# Reviewing a minibinder against a HAD-IIB family hydrolase

The target, a HAD-IIB family hydrolase from Gammaproteobacteria: MYDLIITDLDGTLLQDGCKMGAYTKEVLVNLSEKNKQIVFATGRHYLDVSSIVSSLNISVHIISSNGASLTSSCRDMDLKQYISSIRVKQLINEAKKYSDVIINMYTDYGWLTSEFRHDFSDFNQNDKFTPTYCKPEDMPLEKVEKLFFYS

The starting minibinder, 69 residues long: MEEEEELDDEEEEKEIRIGNDGILVRYLGKEGVLEISVANLITNGEVSDREWRKILRIVRRFLRRRARS

The site centered on target strand E145 to Y150, which paired with the binder's third strand. The binder's following loop lay against target L70, L79 and Q81, and its helix covered the target's surface from R87 to Y98. Nothing here was measured; every structure and outcome is a computed prediction. All mutations were in the binder.

## Trial 1: V38P and L41P

With V38P and L41P, the design was predicted to bind more tightly than the start and became the running best. At the strand's end, P38 kept valine's packing against target A68 and Q81 to I83 but lost the backbone hydrogen bond to E145. In the loop, P41 retained only target S69, L70 and L79 from leucine's broader footprint. These losses do not explain the gain, though proline may have helped by stiffening the backbone.

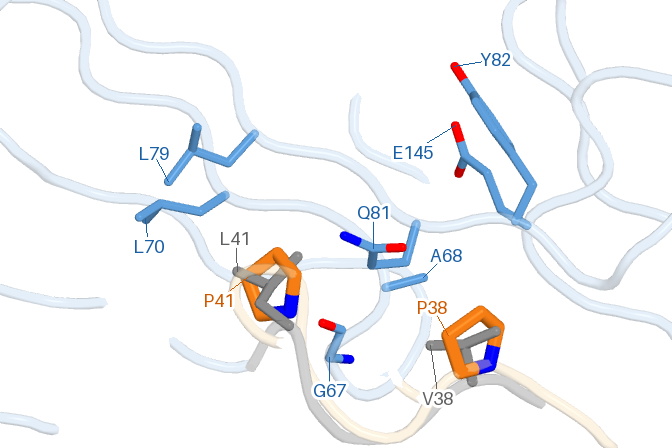
V38P and L41P near target A68, L70, L79 and Q81, with old side chains gray, new ones orange and target residues blue. Only one of the repeated predictions is pictured each time, with dashes for its possible hydrogen bonds; the description keeps to bonds found in a majority of the models.

## Trial 2: E35K and N40H

E35K with N40H was predicted to bind more weakly, and both were dropped. Strand residue E35 had formed a salt bridge with target K146 and a hydrogen bond with target N66. Lysine lost both and put a positive charge beside K146, a likely cost. Loop position 40 only grazed the target with either side chain.

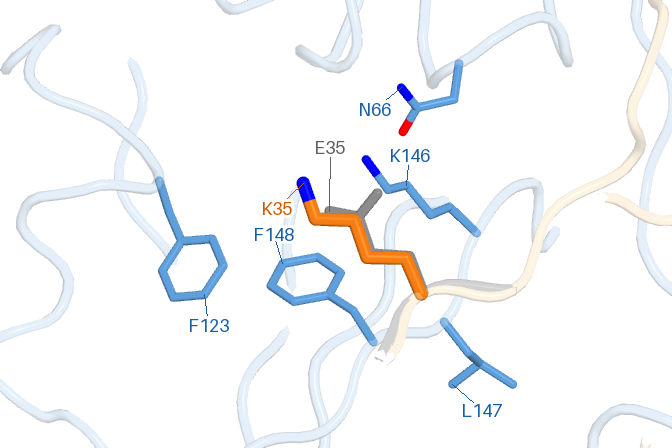
E35K beside target N66, K146 and F148.

## Trial 3: W52D and A67L

The helix mutations W52D and A67L gave a design predicted to bind far more weakly. W52 had covered target R87 and L91 and hydrogen-bonded to Q90, whereas aspartate offered only a salt bridge to R87. L67 kept alanine's contact with target Y98 and added D100. Losing the aromatic surface plausibly outweighed the new charge pair, although neither mutation was tested alone.

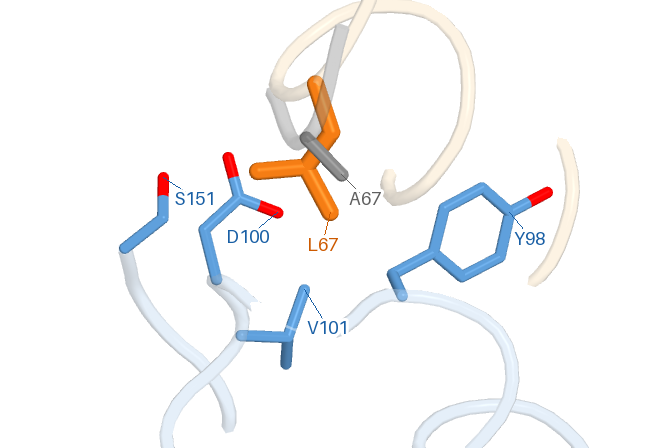
A67L near target Y98 and D100.

## Trial 4: E35Q and L56A

Predicted binding stayed about the same with E35Q and L56A, so the running best stood. Q35 gave up the salt bridge but still touched target K146 and F148 and hydrogen-bonded to target N66, suggesting that the negative charge was dispensable. Helix residue L56 had little contact to lose.

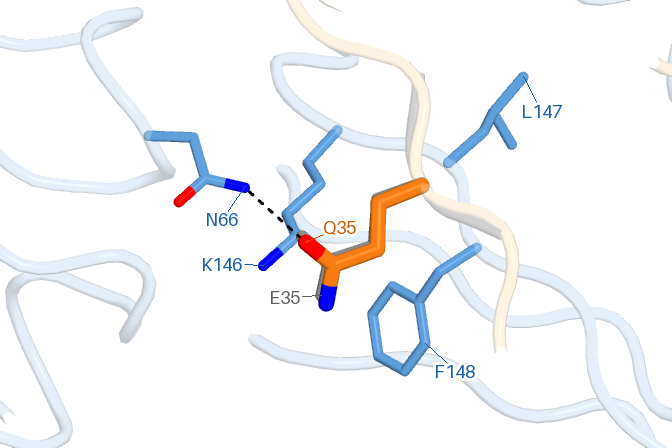
E35Q beside target N66, K146 and F148.

## Trial 5: I42F, N44P, W52F and F62Y

Together, I42F, N44P, W52F and F62Y produced a design predicted to bind more tightly, and all four were carried forward. In the loop, F42 rested on target L70 and L79 where isoleucine had made only glancing contact, while P44 stayed peripheral. In the helix, F52 lost tryptophan's hydrogen bond but lay against target R87, Q90 and L91. Y62 kept its ring on target F149 and added a hydrogen bond to that residue's backbone. Better nonpolar coverage and the new bond may both have contributed.

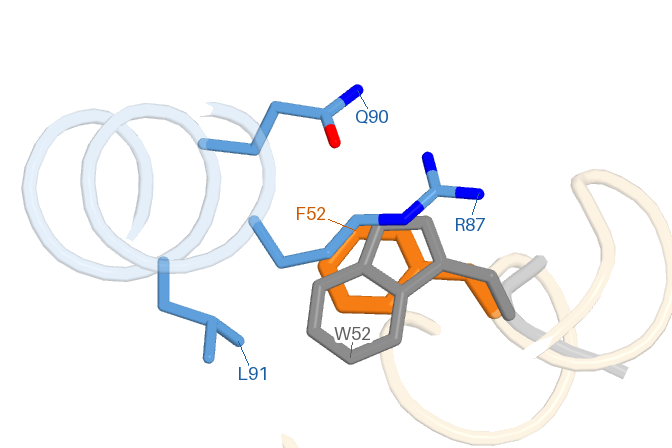
W52F against target R87, Q90 and L91.

## Trial 6: E31Y, L34F, I55T and L63M

Against the new running best, the variant with E31Y, L34F, I55T and L63M was predicted to bind far more weakly. Y31 added target D122, F34 preserved the strand pairing, T55 lost a faint touch on target L91, and M63 traded target E94 for F149. Binder Y62 meanwhile lost both its packing and its hydrogen bond with F149, perhaps because the new side chains crowded it out.

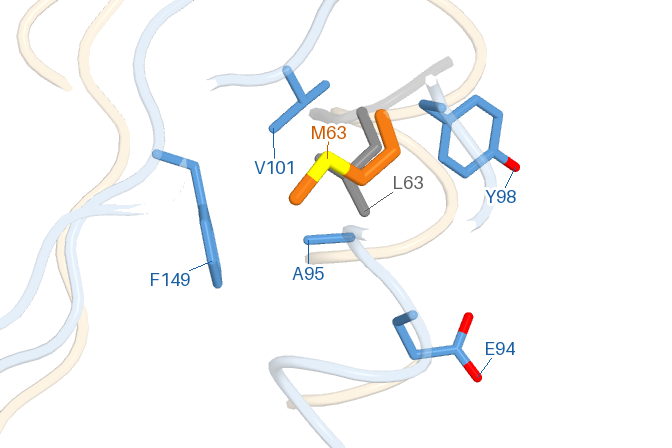
L63M among target E94, A95, Y98, V101 and F149.

## Trial 7: E4K and S37T

E4K and S37T left predicted binding essentially unchanged and were not kept. Position 4 had no lasting contact with the target in either form. On the strand, T37 kept serine's contact with target K146 and also reached target N66, to no evident benefit.

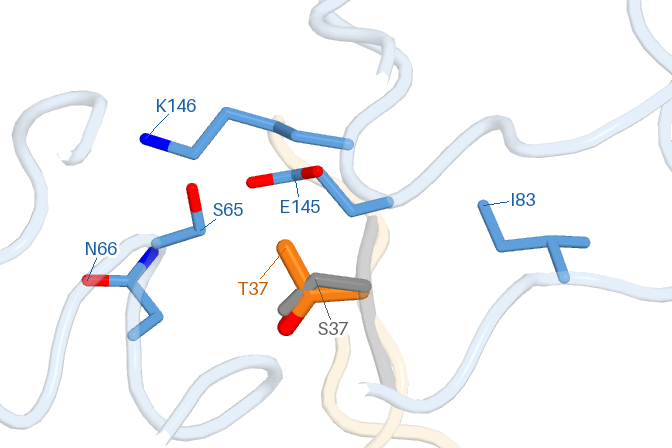
S37T near target N66 and K146.

## Trial 8: E31Y, I36L, P44F and R60Q

The combination of E31Y, I36L, P44F and R60Q was predicted to bind more weakly. L36 maintained the strand pairing but lost isoleucine's contact with target L91, and helix residue Q60 replaced a salt bridge to target E94 with a hydrogen bond. Either could have mattered. Of the new loop rings, Y31 reached target D122 and F44 hardly met the surface.

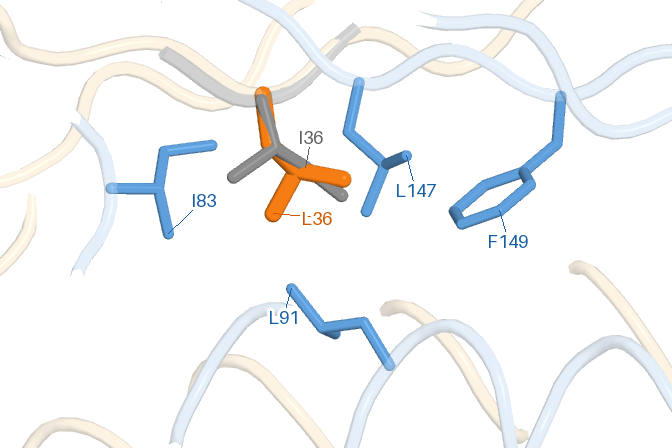
I36L near target L91, L147 and F149.

## Trial 9: R17Y and D21G

With R17Y and D21G, the binder was predicted to bind about as tightly as before, and neither was retained. Position 17 in the first strand and position 21 in a loop made no stable target contact before or after.

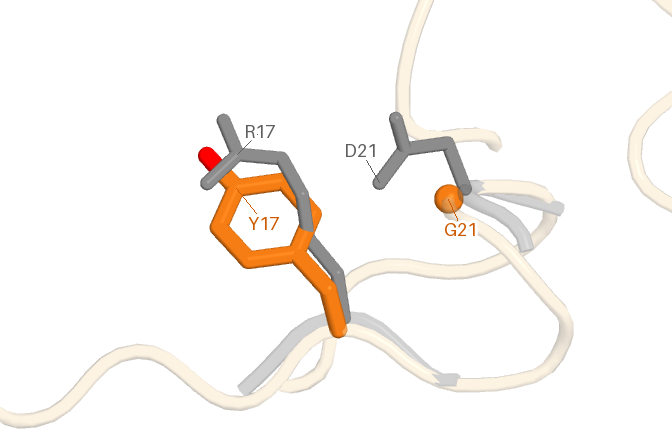
R17Y and D21G, with no target residue near enough to draw.

## Trial 10: E35W, N40S, L56Y and L63F

E35W, N40S, L56Y and L63F yielded a design predicted to bind more weakly. W35 still lay on target K146 and F148 but lost glutamate's polar bonds, and S40 remained marginal. On the helix, Y56 gained a hydrogen bond to target E94 and F63 added target F149. As with E35K, the missing bond to target N66 may have counted.

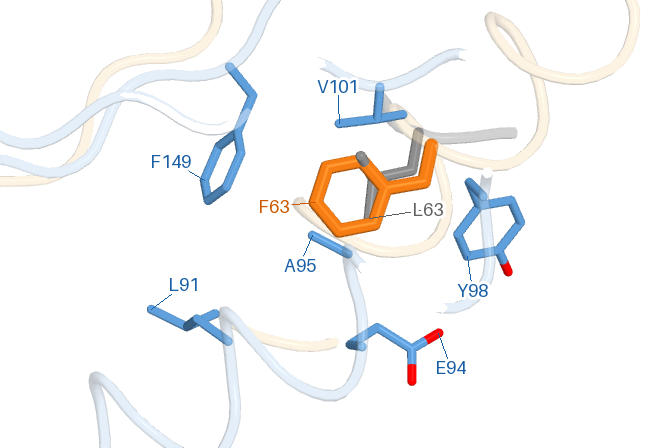
L63F among target E94, A95, Y98, V101 and F149.

## Trial 11: P41I, F42D, R60T and R66E

After P41I, F42D, R60T and R66E, the binder was predicted to bind more weakly. I41 touched more of the target than proline had, and binder E66 gained a hydrogen bond to target S151. However, D42 abandoned target L70 and L79, a nonpolar patch ill suited to a carboxylate, and T60 lost the salt bridge to target E94. Those losses may have outweighed the gains.

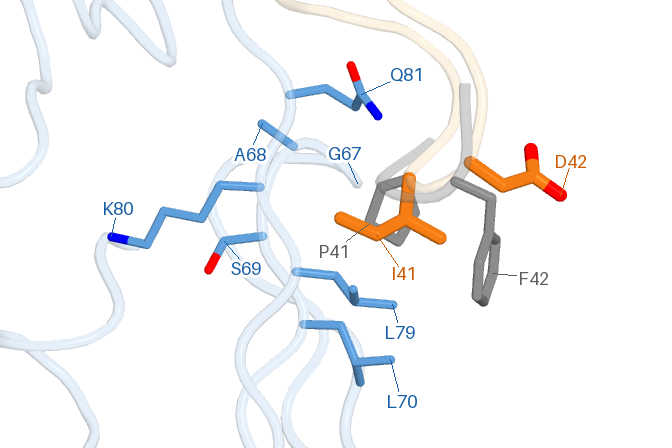
P41I and F42D near target G67, L70, L79 and Q81.

## Trial 12: P41D, D49E, L56I and L63F

A design carrying P41D, D49E, L56I and L63F was predicted to bind more weakly. D41 gave up proline's packing on target S69, L70 and L79, and neighboring binder F42 slipped off L70. Along the helix, E49 preserved the salt bridge to target R87, I56 met target E94, and F63 added target F149. Uncovering the leucines was a plausible cause, though binder A67 also lost target Y98.

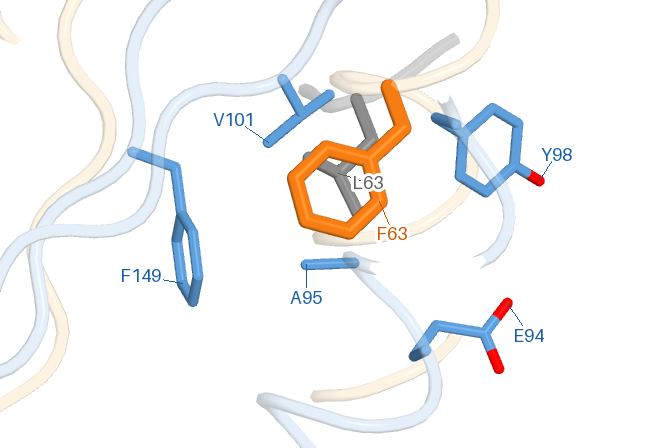
L63F beside target A95, Y98 and F149.

## Trial 13: E31D, F52L, R60Q and R64Q

Weaker binding was predicted for E31D, F52L, R60Q and R64Q. The shorter D31 no longer reached target F123, L52 lost the ring's contact with target L91, and Q60 lacked the salt bridge to target E94. Closer contact between Q64 and target Y98 apparently did not compensate.

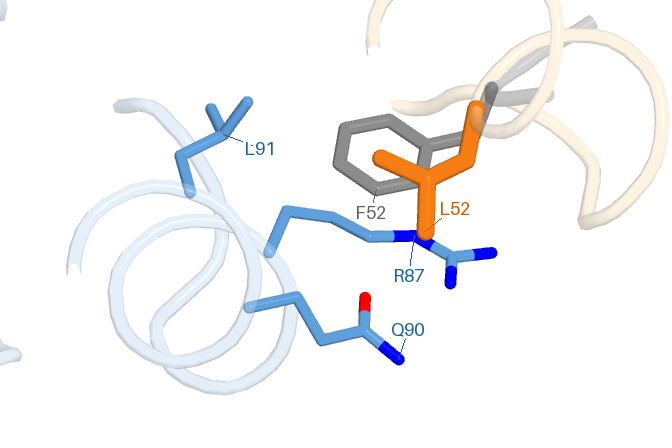
F52L near target R87, Q90 and L91.

## Trial 14: I23M and I36V

I23M and I36V made no appreciable difference to predicted binding, leaving the running best in place. M23, on the second strand, settled more fully against target I83. The smaller V36 lost target F149 but kept L91 and the backbone bond to L147. Both changes may have been mild, or they may have offset each other.

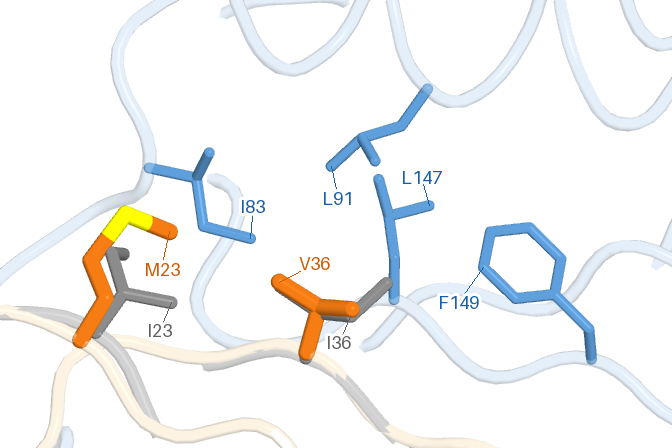
I23M and I36V near target I83, L91, L147 and F149.

## Trial 15: L24K, E31A, I36L and F42L

With L24K, E31A, I36L and F42L, the design was predicted to bind more weakly. K24 gained a hydrogen bond to the backbone of target N66, and L36 this time kept isoleucine's contacts. The cost more likely lay in the loops, where A31 lost target F123 and L42 failed to cover target L70 and L79.

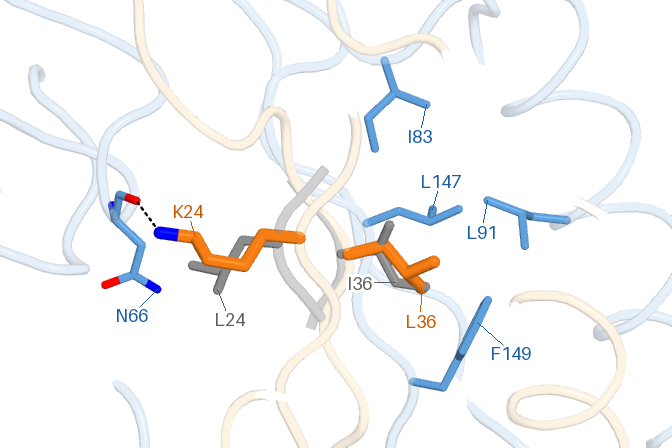
L24K and I36L near target N66, L91 and F149.

## Trial 16: F42L, F52T, L56I and L63M

The variant combining F42L, F52T, L56I and L63M was predicted to bind more weakly. L42 again fell short of the target's leucine pair, and T52 hydrogen-bonded to target R87 but left Q90 and L91. I56 picked up target E94, while M63 exchanged target E94 and A95 for F149. Removing two well-seated rings was a reasonable, though unproven, explanation.

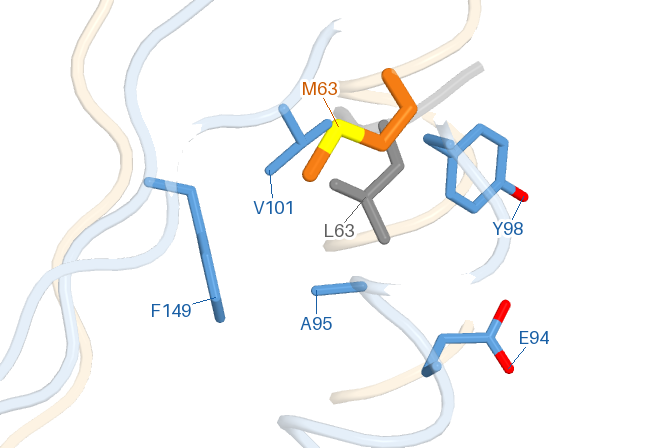
L63M near target A95, Y98, V101 and F149.

## Trial 17: V33Q, L34Q, P38I and A67N

V33Q, L34Q, P38I and A67N gave a binder predicted to bind far more weakly, in a shifted pose. Q33 lost valine's packing on target F148 and Y150, and Q34 lost the backbone bond to target F149. The strand appeared to slide by two residues, with binder I36 now paired to target F149 and binder I38 to target L147. Binder N67 still touched target Y98. The original strand residues may together have fixed the register.

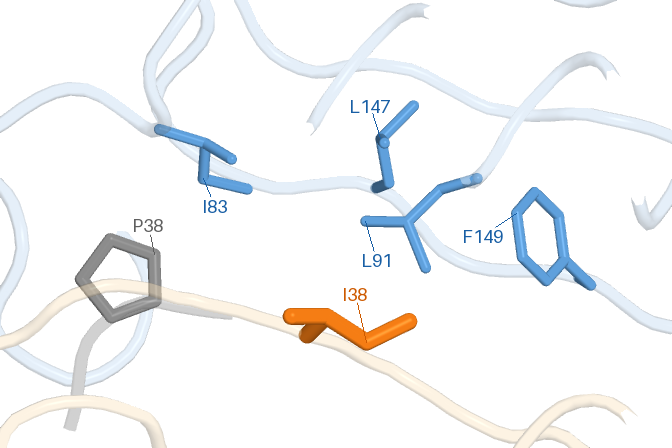
P38I near target L91, L147 and F149, with the old binder laid onto the new pose.

## The final design

The best design came from trial 5 and carried V38P, L41P, I42F, N44P, W52F and F62Y. It was predicted to bind far more tightly than the start, with a confidently modelled interface.

Its sequence: MEEEEELDDEEEEKEIRIGNDGILVRYLGKEGVLEISPANPFTPGEVSDREFRKILRIVRRYLRRRARS

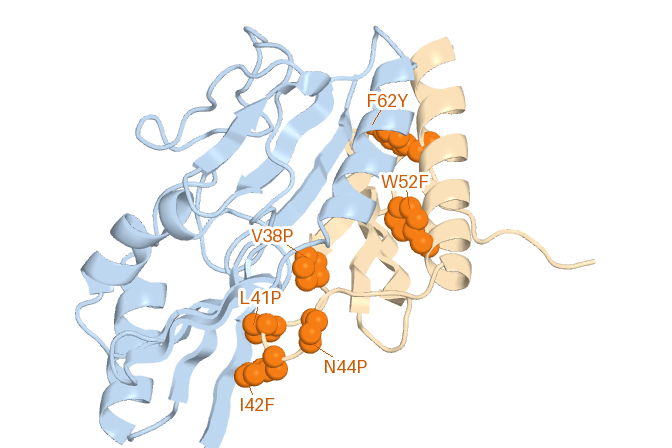
The whole final complex, with the target pale blue, the binder pale orange and side chains that differ from the start as orange spheres.

## What this target wants from a binder

The predictions favored a binder strand paired through positions 34 and 36 to target F149 and L147, with nonpolar side chains at 33 and 36 and proline at 38. At binder position 35, they accepted glutamate or glutamine, each able to bond to target N66. In the loop, they favored P41 and F42 over target L70 and L79.

On the binder's helix, the preferred arrangement was an aromatic ring at 52 over target R87 and L91, arginine at 60 opposite target E94, tyrosine at 62 against target F149, and leucine at 63 beside target Y98.

Designs fared worse with aspartate at binder position 41, 42 or 52, smaller side chains in place of F42 or F52, lysine or tryptophan at 35, or glutamines at 33 and 34. So did every replacement of E31, R60 or L63. Because mutations always came in groups, these preferences remain inferences, and added contacts alone were a poor guide to predicted binding.